Biochemist: Our target is an HPr-family phosphocarrier protein from Oscillospiraceae, and the binder is a nanobody. What makes this site hard?

Structural biologist: It mixes chemistries. The target's A28, I31, A32, I59, Y60, M63 and M64 form a greasy helical surface, but charged residues ring it: R29, K36 and K68 are basic, while D51, D58, D66 and D71 are acidic. A binder must bury the grease without stranding charge. Everything we say about structure and binding here is computed; none of it has been measured at the bench.

Biochemist: Here are the sequences, each numbered straight along its chain.

Target: MLSTLRVMGGGEMVSEEVTVLNLLGLHARPIAKLVKTLSGSGDSVSLWKGDHSADAKDIYQIMMLDAKCGDQLKVCVDGPDESKTLETVVELFRAKFNET

Starting nanobody: EVQLVESGGGLVQPGGSLRLSCAASGRTISDYAMAWFRQAPGQEREFVAGIGPGNGKTLYADSVRGRFTNSRDNSKNTLYLQMNSLRAEDTAVYYCAALRVDYDDDTDEVSYERYWGQGTLVTVSS

Backbone model:
């Protein structure tokens, strides 16, 4: 039996920590790929660096994170496909957005 | 090319207020995302506040939310940061930044511009 109860719209979303593995950090090209990947999703996706969050569908907000190689971010997803969307984002980070 | 000049820094007591200005020239700032970053001695530069191009969304670091207000005056091509309820940990050099990204979805070509000002020092001390 699952013992966790979700209550109301302020309930839990799914989240996972990722690490920026790109040698040049989370610069404009990997950011553009992330935003393009999420463009058709109805889910709400945010990235957190410390006390600063960004809408993962907004290139400029992500650039303002100033995330560098080695930085840890928290990915939060809330929506109808949240587990699948989270898995997709995590895999982009693990694959270094197909960069070196 | 965009040139950015910050001003308005100074020495202020805890609980006080300052208003920083970032005067831009060369291009209109409405085409750029504009942001404030700060750097204390021996620390990494950190995000403070930002606003997207064309009166886009305003974003704040949690540590300044409710105390700082970022605003843009297009008629003066100037970005402002109103800082209230200042604390010792707000002591830093504050930098203005202008950001623009051009992404061609059809070709995956990305280019971007980032310009920095020279900074203005804010010291919060009794």

Biochemist: The first mutant carries G52L in CDR2 and L99F in CDR3. G52 has no steady target contact, while L99 packs against the target's Y60 and M64. What happens?

Structural biologist: It is more likely to bind, by the model, and becomes the parent. F99 now packs on the target's Y60 and M63, and L52 makes only light contact around Y60 and M64. A larger greasy surface probably helps, though the two mutations can't be separated. It comes despite losing a salt bridge from D105 to the target's K36.

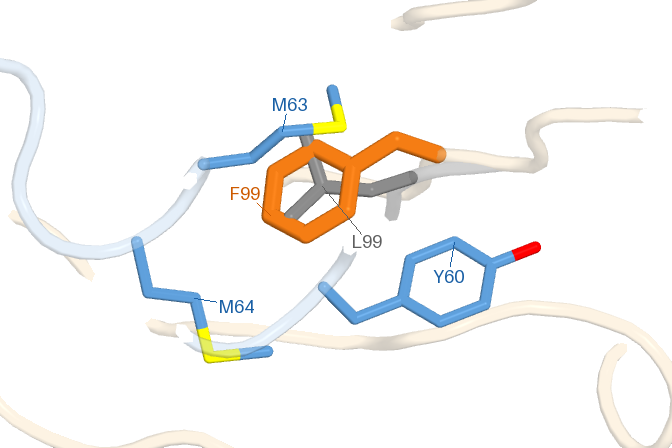
L99F, with the old side chain in gray, the new one in orange and the target's Y60, M63 and M64 in blue. Here and below, any dashes link polar atoms that lie close in one sampled model; a bond that most other predictions lack is treated as absent in the text.

Biochemist: Next, G50D with L59Y. G50 lightly touches the target's M64, and L59 lies against its Q61. Does this pair help?

Structural biologist: Computed binding goes down by a large margin, so the parent stays. Y59 gains a hydrogen bond to the target's S53 but loses the Q61 packing, and D50 still only grazes M64. An acid beside a greasy methionine is a plausible cost, but L59Y may share the blame.

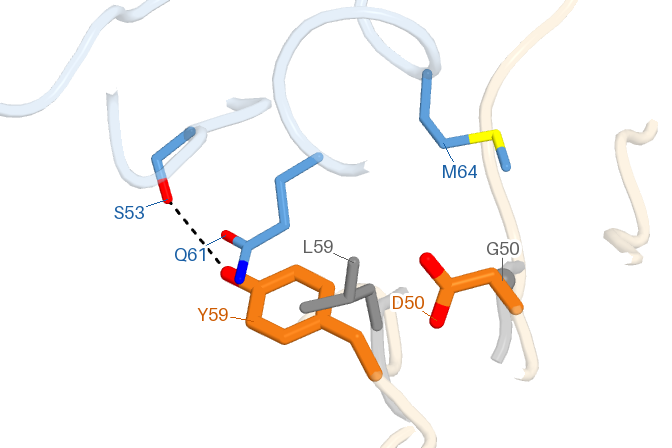
G50D and L59Y, with the target's S53, Q61 and M64.

Biochemist: What about the opposite charge at that glycine, G50R, together with R100I? R100 lightly touches the target's Y60.

Structural biologist: This mutant is less likely to bind, by the model. R50 does reach the target, with hydrogen bonds to Q61 and the backbone of S53, plus packing on Q61 and M64. I100 touches Y60 as lightly as before. But F47 loses M64 and L59 loses Q61, so the new contacts may simply displace old ones.

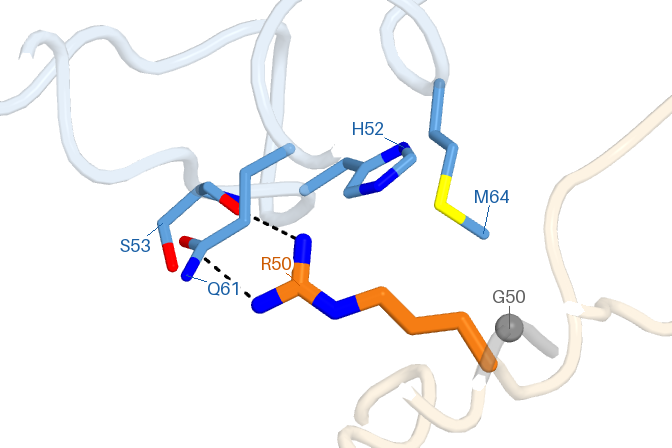
G50R, with the target's H52, S53, Q61 and M64.

Biochemist: Then take charge away and test an aromatic on its own: G50Y. The parent still has only that glycine's light touch on M64.

Structural biologist: Computed binding goes down here too. Y50 packs on the target's Q61 and M64, and the binder's A35 now meets M64 as well. The contacts alone don't explain the loss; perhaps there is little room for a side chain at 50.

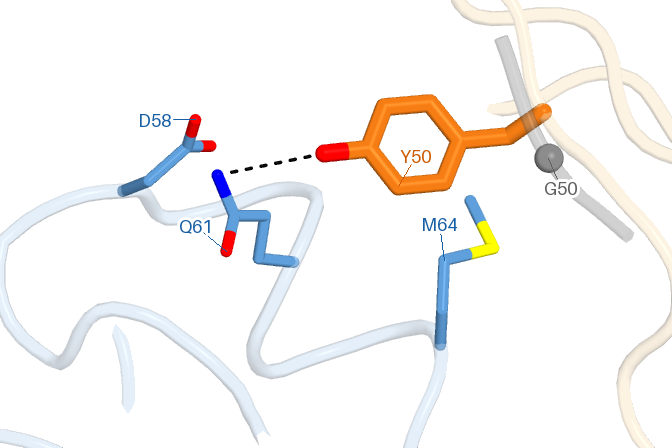
G50Y, with the target's D58, Q61 and M64.

Biochemist: Over to CDR3, and Y112D. Y112 packs on the target's A28 and M63, so this swaps an aromatic for a small acid.

Structural biologist: By the model, this mutant is more likely to bind, and it is the new parent. D112 keeps the packing on A28 and M63 and adds a hydrogen bond to the backbone of A28. That polar contact is a likely reason. Nearby, R114 now packs on M63 too.

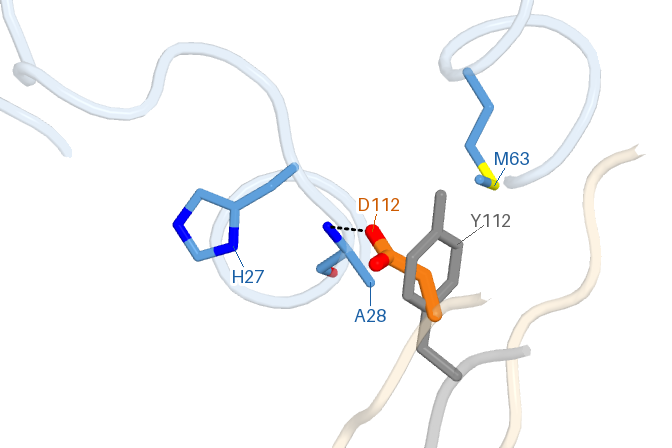
Y112D, with the target's H27, A28 and M63.

Biochemist: From that parent, M34F and G50D together. M34 and G50 both sit lightly against the target's M64.

Structural biologist: The model puts this mutant far below its parent for binding. F34 has no steady target contact. D50 packs on M64, again placing charge against grease, and D112 loses its hydrogen bond to A28. Either mutation could be responsible, but G50D has now been in two mutants with large predicted losses.

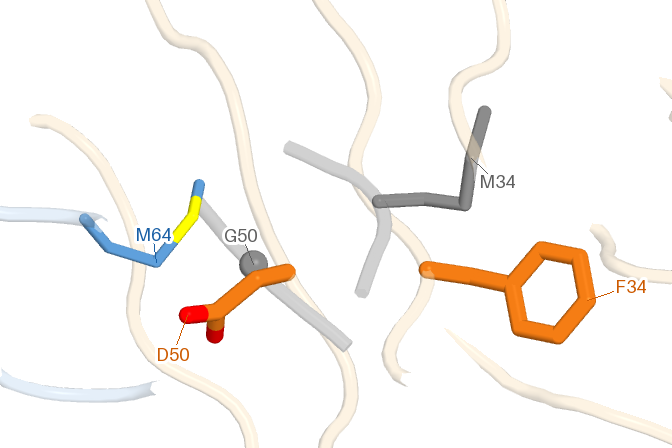
M34F and G50D, with the target's M64.

Biochemist: Now T107G and E113T, both in CDR3. T107 has no steady target contact, and E113 only skims the target's M63. Can such peripheral positions matter?

Structural biologist: They seem to: computed binding goes up, and this mutant becomes the parent. G107 lightly touches the target's A32, and T113 still skims M63. The larger change is at Y103, which now packs on A28 and I59 and hydrogen-bonds to the backbone of A28. Glycine's flexibility may let the loop settle, but E113T could contribute.

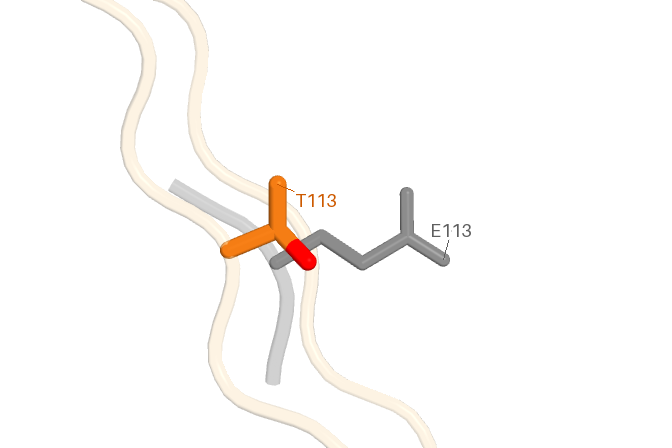
E113T, where no target residue is close enough to be drawn.

Biochemist: Then L52P and R114E. In this parent L52 packs on the target's Y60, Q61 and M64. R114 forms a salt bridge with D66, packs on M63 and hydrogen-bonds to the backbone of L26.

Structural biologist: The mutant is much less likely to bind, by the model. P52 keeps only a light touch on M64, and E114 has no steady contact. Reversing the charge opposite the target's D66 is a likely cost, as is the lost greasy surface at 52, though their shares are unknown.

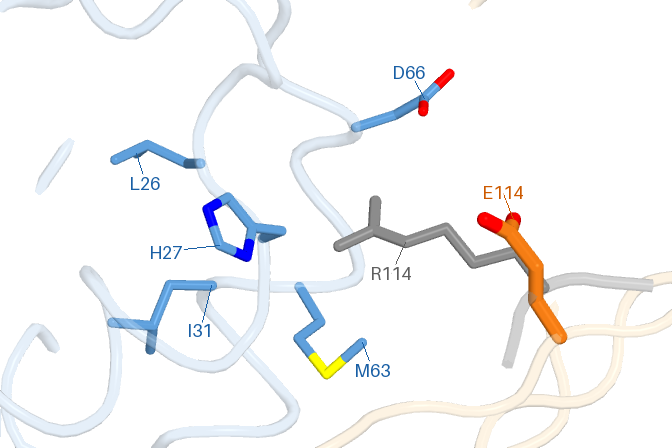
R114E, with the target's L26, H27, I31, M63 and D66.

Biochemist: Next is A33F alone. A33 is a small CDR1 residue packed on the target's Y60. Does a bigger greasy group do more there?

Structural biologist: Computed binding drops sharply. F33 packs on both Y60 and M64, but the whole binder shifts, and R45 loses its salt bridge to the target's D66. Phenylalanine is probably too bulky for this spot.

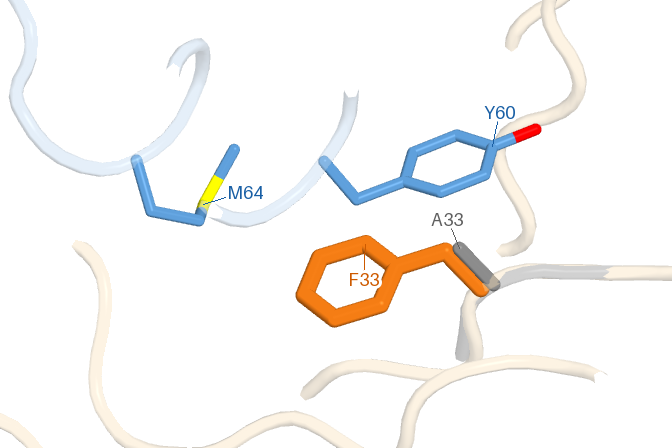
A33F, with the target's Y60 and M64 and the old binder laid onto the new pose.

Biochemist: What about F99P with D112L? F99 packs on the target's M63 and M64, while D112 packs on H27 and A28 and hydrogen-bonds to A28's backbone.

Structural biologist: By the model, this one is far less likely to bind. The prediction doesn't settle on a trustworthy arrangement, so there are no new contacts to interpret. The mutant removes an aromatic and an acid at once, and we can't say which matters more.

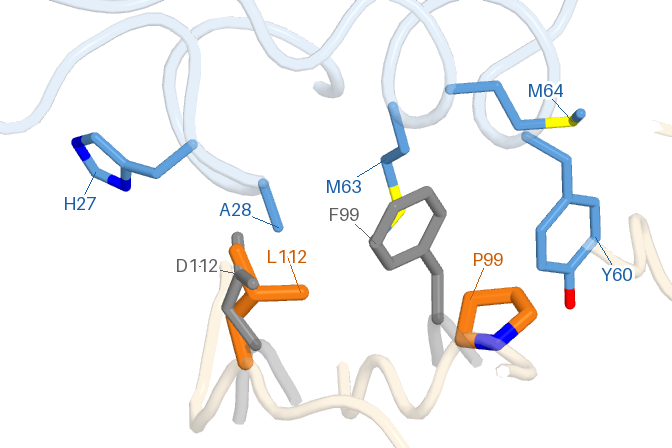
F99P and D112L, with the target's H27, A28, Y60, M63 and M64.

Biochemist: V101Y, then. V101 packs on the target's A28, Y60 and M63, and its backbone hydrogen-bonds to Y60.

Structural biologist: Computed binding is about level, so the parent stays. Y101 keeps all of that, adds packing on I31 and I59, and hydrogen-bonds to the backbone of A28. But Y103 loses its own hydrogen bond and packing at A28. One tyrosine seems to take over the other's place.

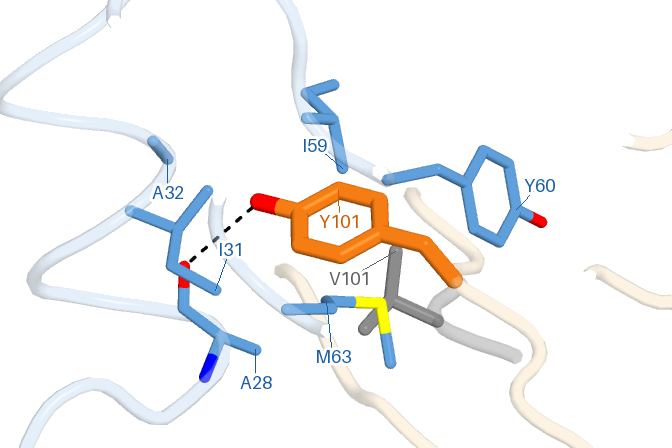
V101Y, with the target's A28, I31, A32, I59, Y60 and M63.

Biochemist: L52A and G107T next. L52 packs on the target's Y60, Q61 and M64; G107 just touches A32.

Structural biologist: The model rates this mutant less likely to bind. Neither new residue has a steady target contact, and Y103 lets go of A28. E109 gains a salt bridge to the target's R29, which evidently doesn't compensate. Alanine offers less greasy surface than leucine, a probable part of the loss.

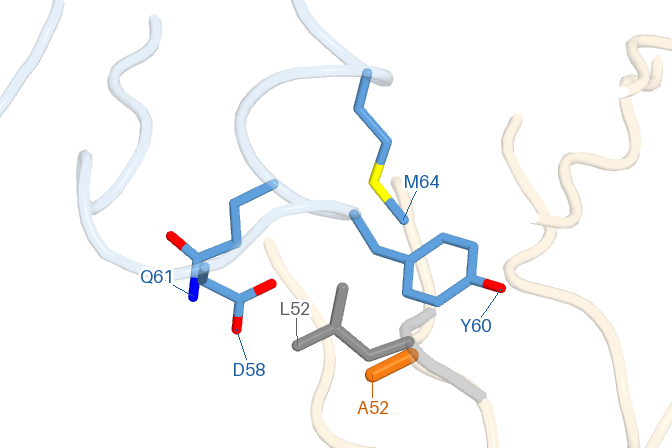
L52A, with the target's D58, Y60, Q61 and M64.

Biochemist: A33M with P53D: both old residues pack on the target's Y60.

Structural biologist: Computed binding falls a long way. M33 still packs on Y60, but D53 has no steady contact. Putting an acid where proline met an aromatic ring is a reasonable suspect, with the larger side chain at 33 another.

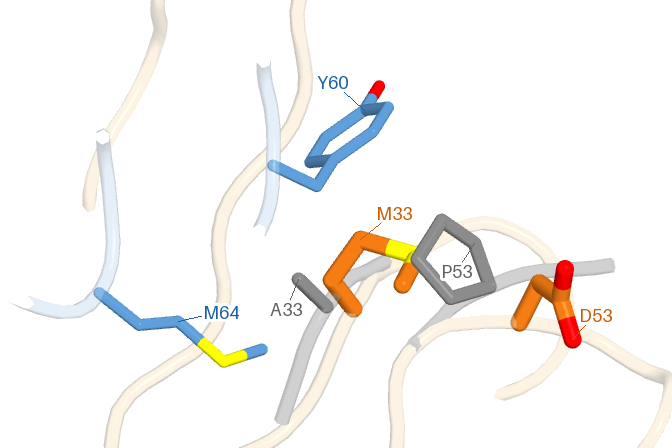
A33M and P53D, with the target's Y60 and M64.

Biochemist: And gentler swaps, A33S and L52I? A33 packs on the target's Y60, and L52 on Y60, Q61 and M64.

Structural biologist: The model sees next to no difference, and the parent is kept. S33 touches Y60 and M64 lightly, and I52 packs on Y60 alone. V101 loses its contacts with Y60, while R114 gains a hydrogen bond to the backbone of M63. Both replacements stay close in size to the originals, which may be why they are tolerated.

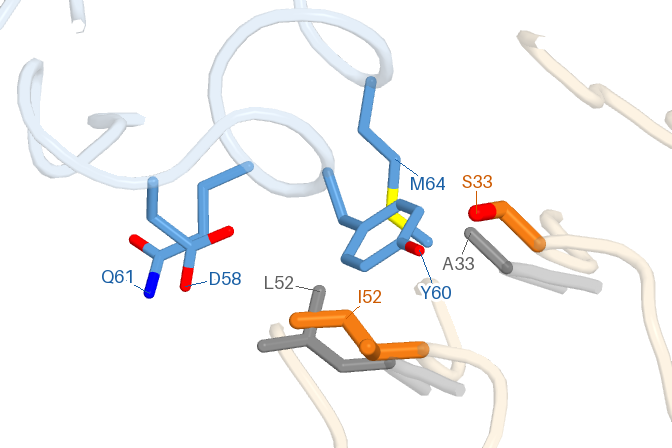
A33S and L52I, with the target's D58, Y60, Q61 and M64.

Biochemist: E109Y is a single mutation. E109 hydrogen-bonds to the target's H27 and to the backbone of R29, and packs on A28 and R29.

Structural biologist: This makes the binder less likely to bind, by the model. Y109 packs on A28, R29 and A32, but both hydrogen bonds are gone. Losing a negative charge beside the basic R29 probably hurts.

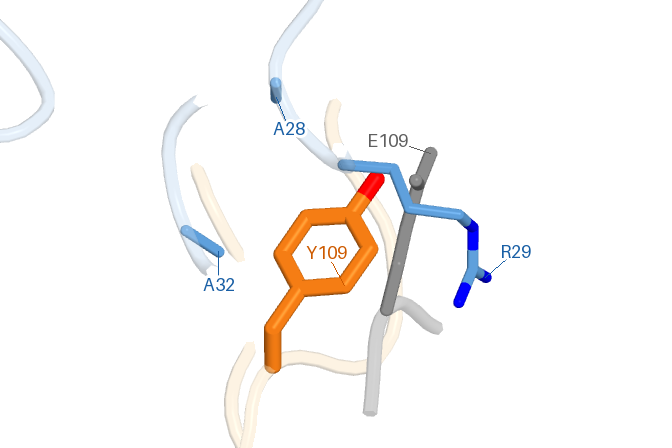
E109Y, with the target's A28, R29 and A32 and the old binder laid onto the new pose.

Biochemist: F99Y adds just a hydroxyl to the ring that packs on the target's M63 and M64.

Structural biologist: Even so, computed binding goes down. Y99 packs on Y60 and M63 but gives up M64, and L52 loses Y60. The added polarity may suit this greasy patch poorly.

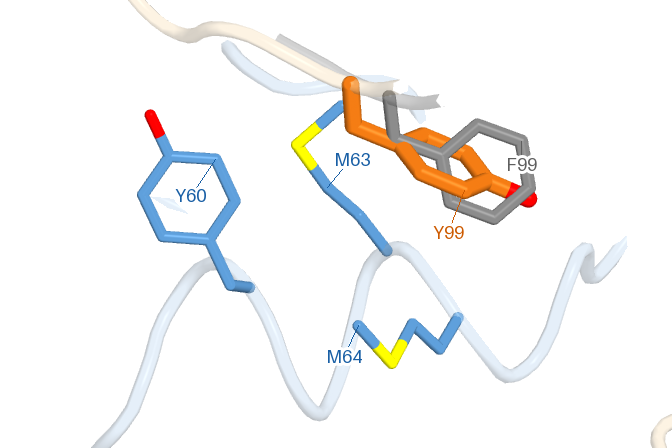
F99Y, with the target's Y60, M63 and M64.

Biochemist: Now G107M and R114D. G107 lightly touches the target's A32; R114 has its D66 salt bridge, its M63 packing and its hydrogen bond to L26's backbone.

Structural biologist: It is less likely to bind, by the model. M107 packs on A32, V35 and K36, yet D114 has no steady contact. As with R114E, an acid replaces the base that pairs with the target's D66, a likely cost that the methionine doesn't repay.

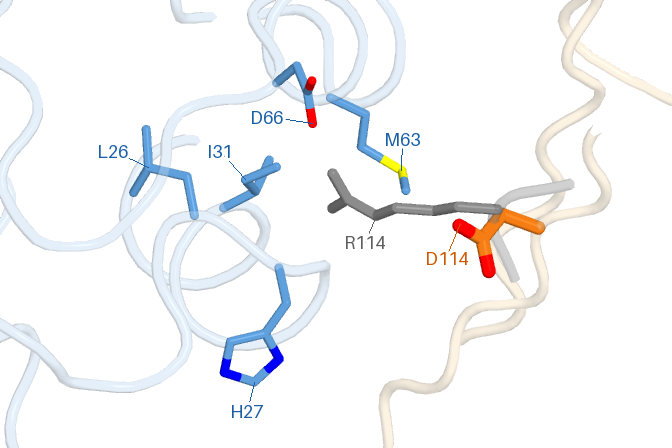
R114D, with the target's L26, H27, I31, M63 and D66.

Biochemist: F99W with R100Y: F99 packs on the target's M63 and M64, and R100 lightly touches Y60 and M63.

Structural biologist: Computed binding goes down again. W99 packs on Y60, M63 and M64, and Y100 still touches Y60. Meanwhile L52 loses Y60 and V101 loses A28. Tryptophan's extra bulk may disturb its neighbors, but R100Y clouds the reading.

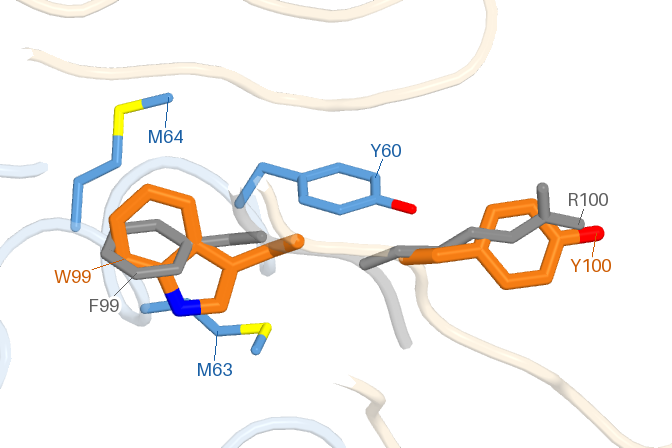
F99W and R100Y, with the target's Y60, M63 and M64.

Biochemist: So which design finishes on top?

Structural biologist: The parent that arose with T107G and E113T. It carries G52L, L99F, T107G, Y112D and E113T, and by the model it is far more likely to bind than the starting nanobody.

Final design: EVQLVESGGGLVQPGGSLRLSCAASGRTISDYAMAWFRQAPGQEREFVAGILPGNGKTLYADSVRGRFTNSRDNSKNTLYLQMNSLRAEDTAVYYCAAFRVDYDDDGDEVSDTRYWGQGTLVTVSS

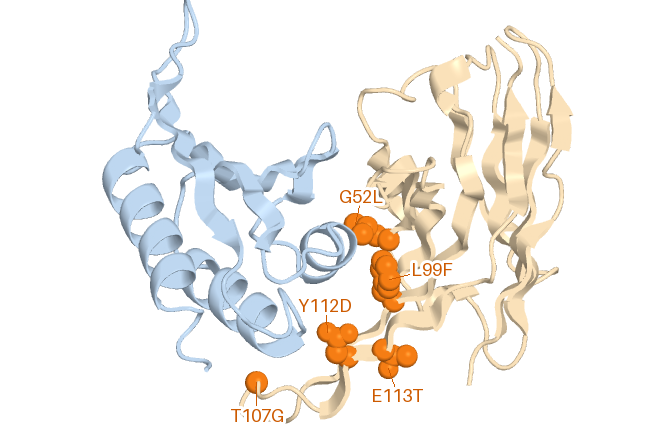
The whole final complex, with the target in pale blue, the binder in pale orange and the side chains that differ from the start as orange spheres.

Biochemist: What does this target want from a binder, then?

Structural biologist: The predictions favor a greasy center with well-placed charges around it. Against the target's Y60, M63 and M64, position 99 favors phenylalanine: tyrosine alone does worse, and mutants with tryptophan or proline there also fall. Position 52 favors leucine, with isoleucine apparently tolerated; alanine and proline appear only in losing pairs.

Biochemist: And where should side chains stay small?

Structural biologist: At 33, keep alanine or perhaps serine, since phenylalanine alone costs a lot. At 50, keep glycine: tyrosine alone lowers computed binding, and every mutant with aspartate or arginine there does too. Glycine at 107 also looks favorable, though it was only ever changed alongside something else.

Biochemist: Which charges are worth keeping?

Structural biologist: E109 near the target's H27 and R29 has the clearest support. D112, which reaches the backbone of A28, improves on tyrosine. R114 opposite D66 looks valuable, though both acids tried there came with a second mutation. What to avoid is an acid facing D66, probably an acid against Y60 or M64, and bulk that pushes the binder out of place. More contacts don't guarantee better predicted binding; several losing mutants gained some.